Biochemist: The target is a DUF1905 domain-containing protein from Actinomycetota. Its sequence is: MSAAFTFTATVWLWNGDSAWHFISLPEDVADEIEAITHGHTRGFGSVPVEVRSADVTWKTSIFPDRKSGTYLLPLKKQVRQDLGGCEEDSRVTVTVRIREM

The starting design is a 77-residue minibinder: EELTKDEARKLLMFLYAAAEESEDKPDKAKDAIRAAYEEVEKSGAEEIDYKDVIDLLKRYFKKYGLDPEFLEKLLKQ

Co-folded model of the target and the binder:
Amino acid sequence: MSAAFTFTATVWLWNGDSAWHFISLPEDVADEIEAITHGHTRGFGSVPVEVRSADVTWKTSIFPDRKSGTYLLPLKKQVRQDLGGCEEDSRVTVTVRIREM
Amino acid sequence: EELTKDEARKLLMFLYAAAEESEDKPDKAKDAIRAAYEEVEKSGAEEIDYKDVIDLLKRYFKKYGLDPEFLEKLLKQ
């Protein structure tokens, strides 16, 4: 049984050509994920997850961010469309479940 | 435009996530992106031109048998 975490976060844009969208995990959630996944992470220290928001579910990976000390969760274009839009500064509530370790 | 190493890491991490979700040859794309990331990490430069990162990725995509235009698709995620 894999752990699941529910939180609300604010969408922010990474400064690049494609204006990529992210949310950051809260510190307490990030600490729990780090503890659970220590020694078992994938490339770039990533953790594969399944994410649910409202009736939309998708698979992605979260990545540790050294500067903030938390994990970043990318919101790719198709996901944003399925959610009815996730513009900069909008708030989204997600449930993140760690996939295979 | 020039990227700090931190910005280059985020670019490569995003591409890795996009490749992981791709239906077309996700393992090869992930390997190519990881190889590019390792080269960036070994670099002594604190800033890296965006075009140089893209050129590096295209070279590794070709080396791993991937169409460089697949990289363009990933960048639009």

What does the site look like?

Structural biologist: It is formed mostly by the target's loops and strands. The target offers aromatic and nonpolar surfaces at W14, W20, F22, F44, F63, L72 and P74, along with polar groups such as T60, S61, D65, R66 and K76. The binder lays its first helix across them. All the structures and outcomes here are computed, and none is measured.

Biochemist: What happens with R9W, F14W, A18M and E20D, all in the binder's first helix?

Structural biologist: The result outperforms the start in silico and becomes the working design. R9W removes a positive charge near target R66, and the new ring grazes target F63 and P64. M18 reaches target P74 and K76, where alanine made no lasting contact. Positions 14 and 20 keep their partners. Less repulsion and more packing may both help, but the four substitutions are not separated.

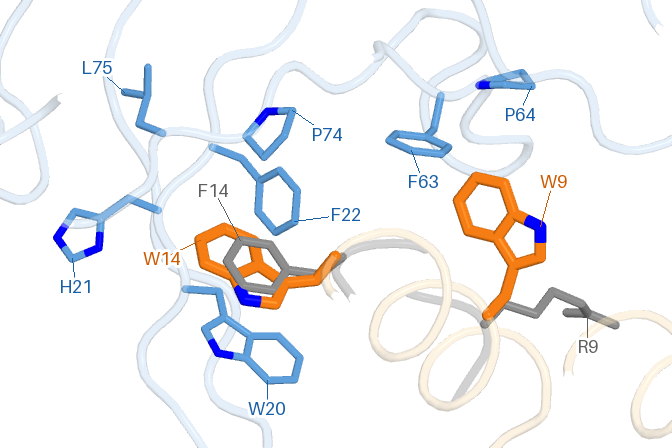
Binder substitutions F14W and R9W near target W20, F22, F63 and P74, with old side chains gray, new ones orange and target residues blue. These views use one predicted model apiece and draw its polar contacts as dashes; the text follows the consensus of the predictions, so the two can differ.

Biochemist: And E7L, A17S and E21I on that helix?

Structural biologist: That ranks lower, so it is dropped. L7 lies against target W14 as the glutamate did. S17 gains hydrogen bonds to target T60 and S61 but loses contact with P74. I21 still packs, yet cannot make the glutamate's hydrogen bond to target T60 or salt bridge to K76, which is a plausible cost.

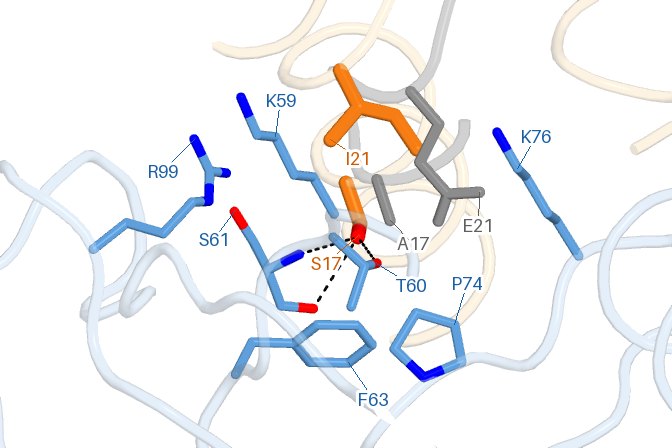
Binder E21I and A17S beside target K59, T60, S61, F63 and K76.

Biochemist: How do K10N, L11I and M13K fare?

Structural biologist: They rank about level with the working design and are not kept. N10 gives up the salt bridge to target D65, while I11 adds contact with target W14. K13 lies on target F44 and F63 as methionine did, and hydrogen-bonds to the backbone of P64. Gains and losses may cancel.

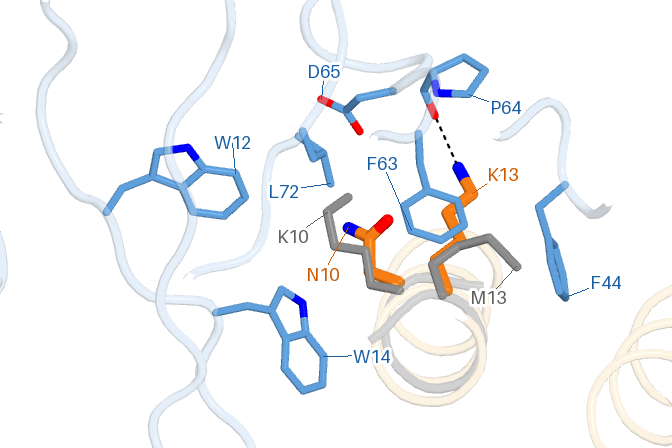
Binder M13K and K10N near target W14, F44, F63, P64 and D65.

Biochemist: What about K10V with M13G?

Structural biologist: This pair ranks higher and is carried forward. V10 trades the salt bridge to target D65 for nonpolar packing against target W14, F22 and L72. G13 only brushes target F44 and F63. Binder W9 and Y16 also gain hydrogen bonds to the target backbone, at P64 and G43 respectively. Perhaps the smaller residues let the helix sit closer, though neither is tested alone.

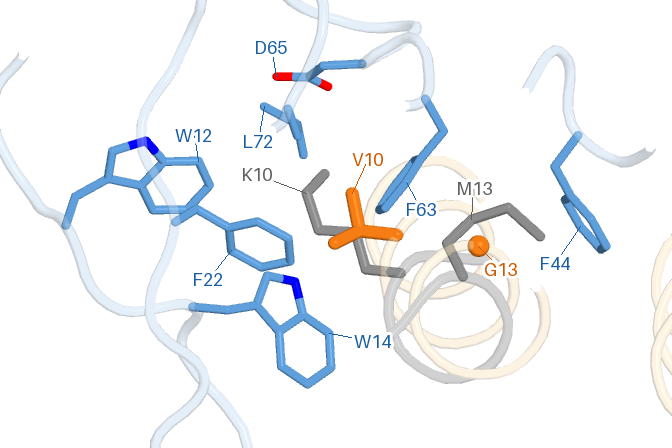
Binder K10V and M13G among target W14, F22, F44, F63 and L72.

Biochemist: What does L12F do by itself?

Structural biologist: It outperforms the working design in silico and is adopted. Both side chains pack against target F44, but a phenyl ring presumably offers that aromatic neighbour a broader surface than leucine does. Binder Y16 also picks up contact with target R42.

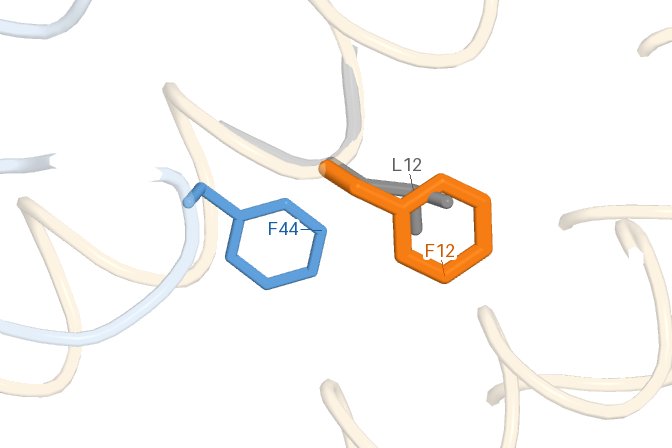
Binder L12F next to target F44.

Biochemist: This step combines the binder's W14F, G44P in a loop and Y50E in helix 3. What is the outcome?

Structural biologist: It ranks higher, and all three stay. Binder position 14 returns to phenylalanine and still meets target W20, F22 and P74. Binder P44 has no stable target contact. Tyrosine 50 rested on target D17; E50 adds contact with G16 and a hydrogen bond to the D17 backbone, despite the like charges. Binder L15 also gains packing on target W20. Which substitution helps is unresolved.

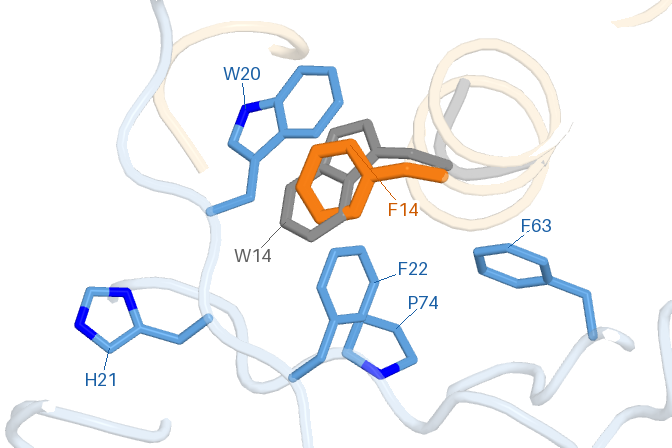
Binder W14F beside target W20, F22, F63 and P74.

Biochemist: Then L11T, D20P and E21S in the first helix?

Structural biologist: They underperform in silico by a wide margin and are discarded. T11 keeps target W20 but loses target W14. P20 forfeits the aspartate's salt bridge to target R42, and S21 loses the glutamate's links to target T60 and K76. Proline also lacks the backbone NH that a helix uses for hydrogen bonding, so distortion may add to the damage.

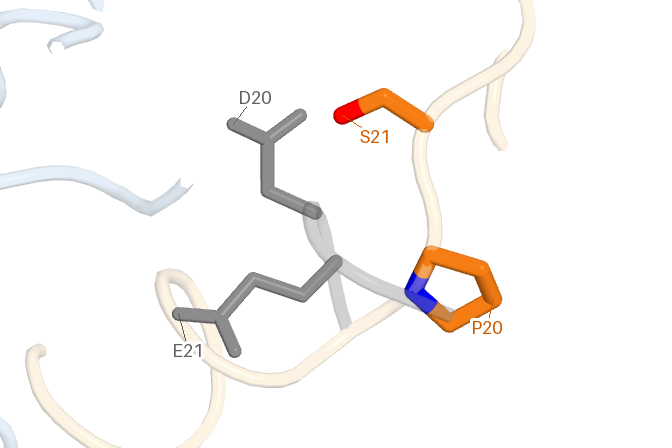
Binder E21S and D20P, with the old binder laid onto the new pose and no target residue close enough to draw.

Biochemist: How about W9R and F12L, with R34E in helix 2?

Structural biologist: The variant ranks lower, and the working design stands. R9 puts a positive charge back beside target R66 and loses tryptophan's packing on F44 and hydrogen bond to P64. L12 hardly reaches target F44, undoing a substitution that helped alone. E34 forms a salt bridge with target R42, but binder D20 loses its own to that residue.

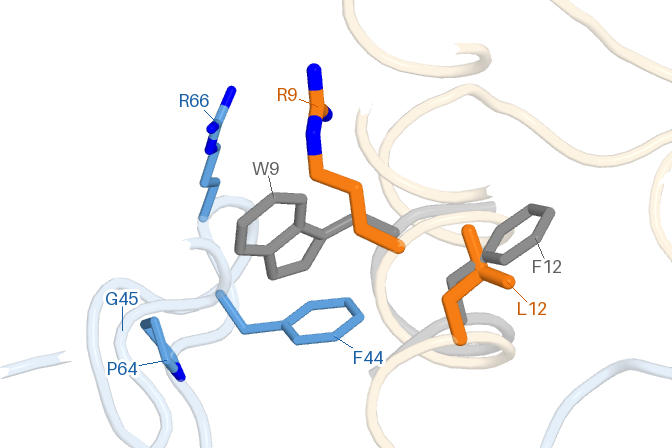
Binder W9R and F12L near target F44, P64 and R66.

Biochemist: And E1M at the binder's N-terminus, with F12M?

Structural biologist: That underperforms in silico and is set aside. M1 packs against target N15 and G16, which glutamate only skimmed. M12 still contacts target F44, so no lost partner explains the drop. Given the leucine comparison, I suspect a flexible chain is a poorer match there than a ring.

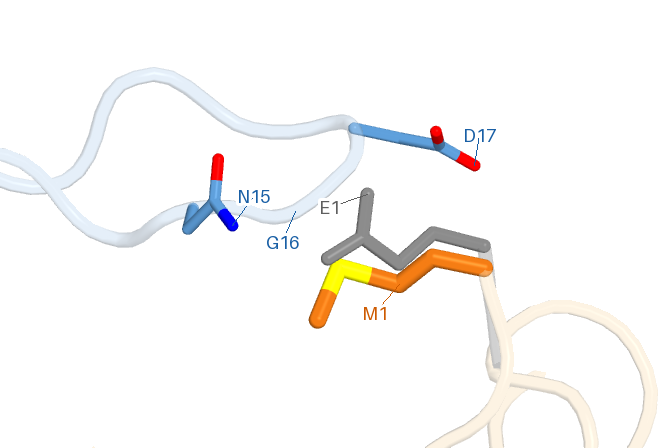
Binder E1M beside target N15, G16 and D17.

Biochemist: What comes of F12L, G13M and E50F?

Structural biologist: They rank far lower, and none is kept. L12 loses target F44. M13 packs against target F44 and F63, but binder V10 loses F63 and binder Y16 loses G43, as though the added bulk displaces the helix. F50 meets target W14 in place of G16 and D17, giving up a backbone hydrogen bond. Any of the three could contribute.

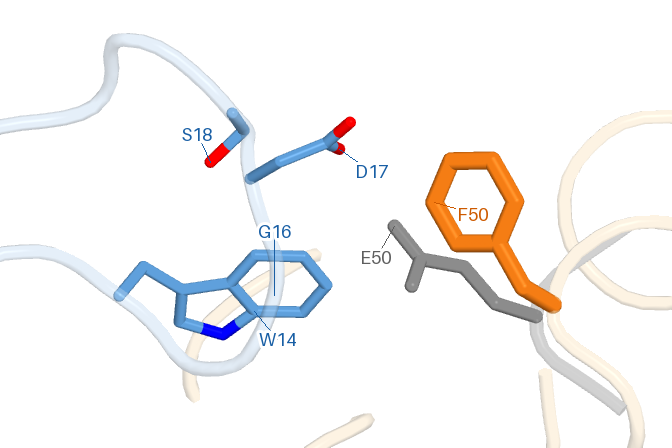
Binder E50F near target W14, G16, D17 and S18.

Biochemist: Where do E2K, near the N-terminus, and L11M and A17V, in the first helix, leave things?

Structural biologist: The combination outperforms the working design in silico and replaces it. Binder position 2 has no persistent contact either way, and M11 covers target W14 and W20 as leucine did. The clearest difference is V17, which packs against target S61 and F63 where alanine just brushed S61. Its extra methyl groups may fill a gap, although this step does not isolate them.

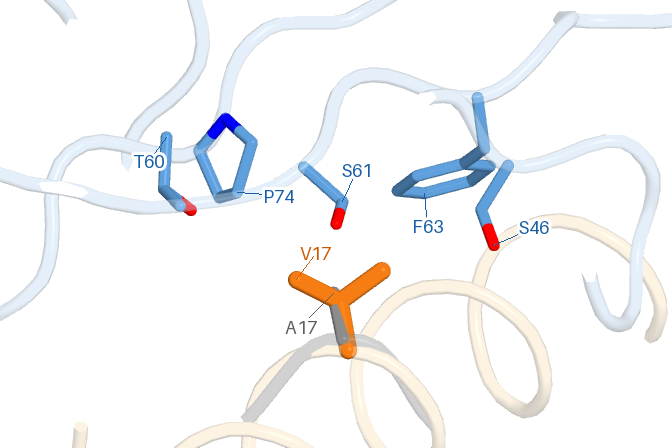
Binder A17V beside target T60, S61, F63 and P74.

Biochemist: Suppose that helix takes L15K, Y16Q, D20Y and E21D.

Structural biologist: It ranks much lower, so these are rejected. K15 brings a charge to the spot where leucine packed on target W20. Q16 stays against target G43 and F44 but lacks tyrosine's hydrogen bond to the G43 backbone. Y20 touches target R42 without a salt bridge. The shorter D21 still pairs with target K76 but no longer reaches T60. The penalty may be shared among these changes.

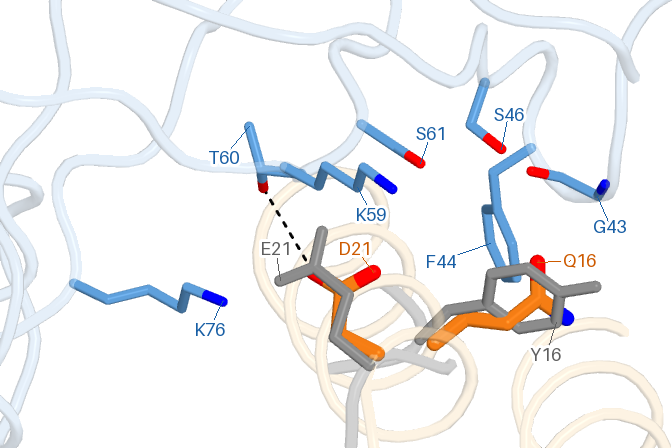
Binder E21D and Y16Q near target G43, F44, T60 and K76.

Biochemist: What about V10P, with L75A in helix 4?

Structural biologist: The pair underperforms in silico and is left behind. P10 retains target W14 and L72 but loses F22 and F63, and proline may strain the helix. A75 keeps a backbone hydrogen bond to target W20 while losing leucine's packing there. Both substitutions reduce the cover over the target's aromatic rings, which probably matters.

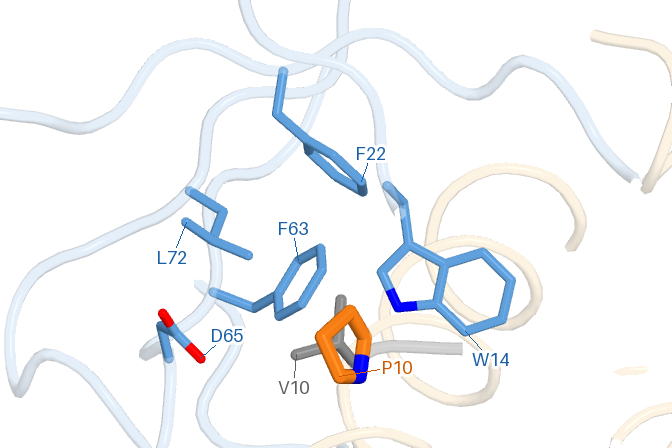
Binder V10P among target W14, F22, F63 and L72.

Biochemist: And D6E with E7K, early in the first helix?

Structural biologist: The ranking is essentially unchanged, so neither is adopted. E6 still touches target K67 but loses aspartate's salt bridge to R66. K7 gains packing and a hydrogen bond to the backbone of target N15, where glutamate only grazed target W14. One polar link may simply replace another.

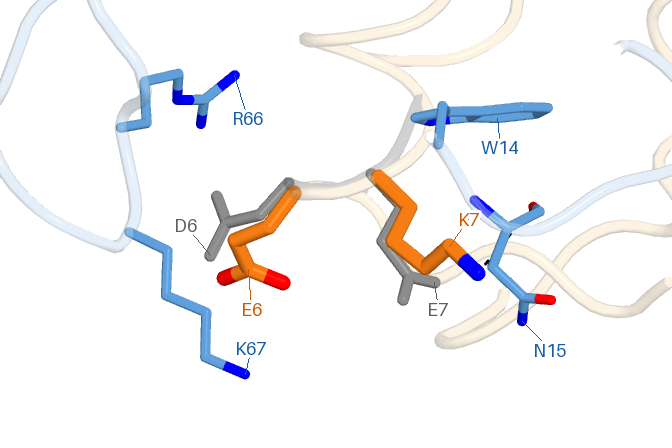
Binder D6E and E7K near target W14, N15, R66 and K67.

Biochemist: How does E1M do alongside F70L and K73E in helix 4?

Structural biologist: It ranks about the same, and the working design stays. M1 adds contact with target N15 and removes a negative charge near target D17, with no evident benefit. Binder positions 70 and 73 make no sustained target contact before or after.

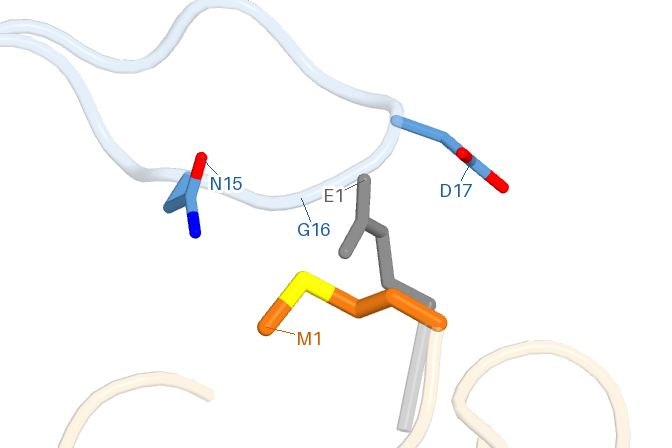
Binder E1M next to target N15, G16 and D17.

Biochemist: And E1M alone?

Structural biologist: Again it is about level and is not retained. Methionine lies against target N15 and G16, whereas glutamate touches G16 and sits near D17. A chain end may be too mobile for that to count. This also points to F12M as the likelier cause when those two ranked lower together, though on an earlier working design.

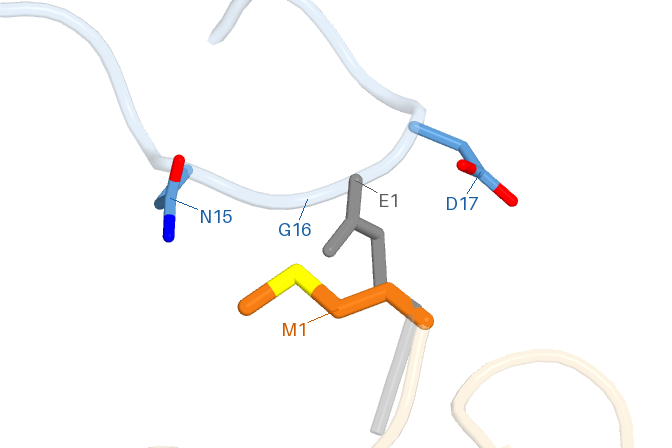
Binder E1M on its own, with target N15, G16 and D17.

Biochemist: What does K25Q do, in the loop after the first helix?

Structural biologist: It makes no real difference in silico and is not kept. Neither lysine nor glutamine holds a contact with the target, so the charge there appears dispensable.

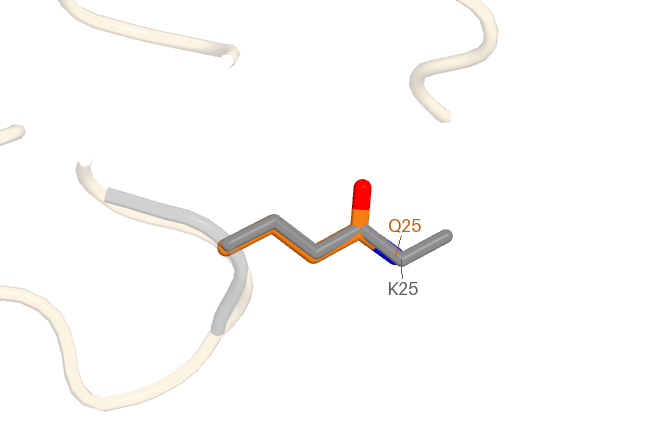
Binder K25Q, with no target residue near enough to show.

Biochemist: What if K25Q comes with K30M in helix 2 and L56T in helix 3?

Structural biologist: That ranks on a par with the working design, which remains. Binder positions 25 and 56 stay clear of the target. M30 makes a glancing contact with target R42 that lysine lacked, and binder R34 gains packing on target F44, but these seem too peripheral to matter.

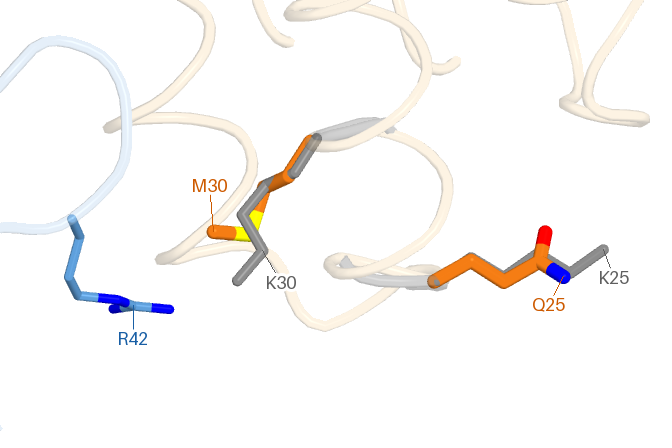
Binder K30M and K25Q, with target R42.

Biochemist: And S43N, in the loop after helix 2?

Structural biologist: The ranking holds about steady, so serine stays. One small polar side chain replaces another, and neither engages the target.

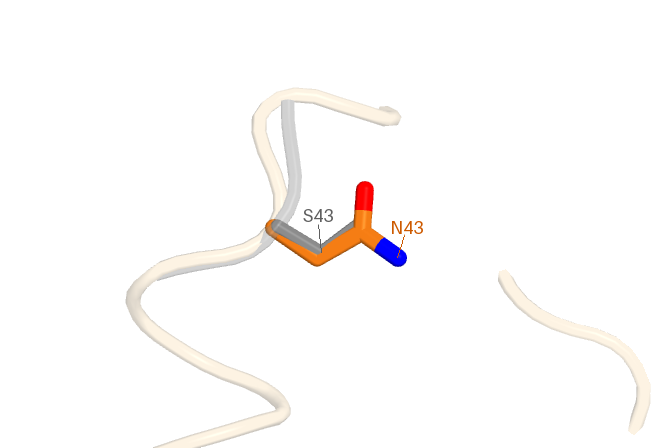
Binder S43N, with no target residue close enough to draw.

Biochemist: Which design is best overall?

Structural biologist: The working design from the step with E2K, L11M and A17V. It ranks far higher than the start, and its interface is predicted with confidence. Relative to the start it carries E2K, R9W, K10V, L11M, L12F, M13G, A17V, A18M, E20D, G44P and Y50E.

Its sequence is: EKLTKDEAWVMFGFLYVMADESEDKPDKAKDAIRAAYEEVEKSPAEEIDEKDVIDLLKRYFKKYGLDPEFLEKLLKQ

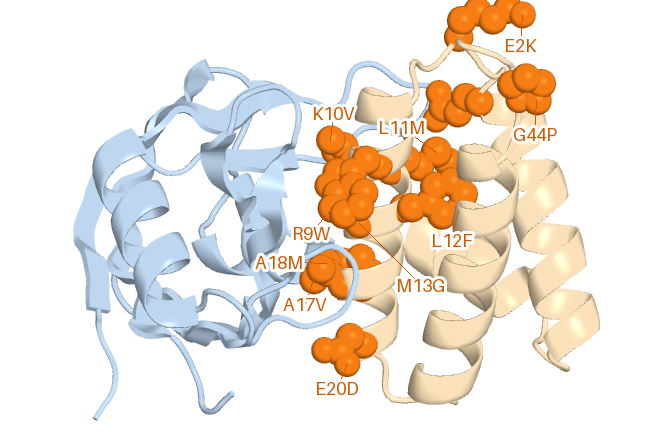
The whole final complex, with the target pale blue, the binder pale orange and side chains that differ from the start as orange spheres.

Biochemist: So what does this target want from a binder?

Structural biologist: The predictions favor a first helix with a largely nonpolar face. Binder V10, M11, F14 and L15 cover the patch formed by target W14, W20, F22 and L72, helped by binder L75. Binder W9 and F12 meet target F44, as do I33 and Y37 from helix 2. V17 fits against target F63, M18 reaches target P74, and glycine at binder position 13 may leave useful room.

Around that face, they favor polar groups with the right reach: binder Y16 to the backbone of target G43, D20 to target R42, E21 to target T60 and K76, and E50 to the backbone of target D17. The ring at binder position 12 has the firmest support, since the other preferences come from grouped substitutions.

The lower-ranking designs suggest avoiding proline within the first helix, arginine at binder position 9 beside target R66, leucine or methionine at 12, and the loss of glutamate at 21. The substitutions tried at binder positions 1, 25, 30, 43, 56, 70 and 73 offer no predicted gain.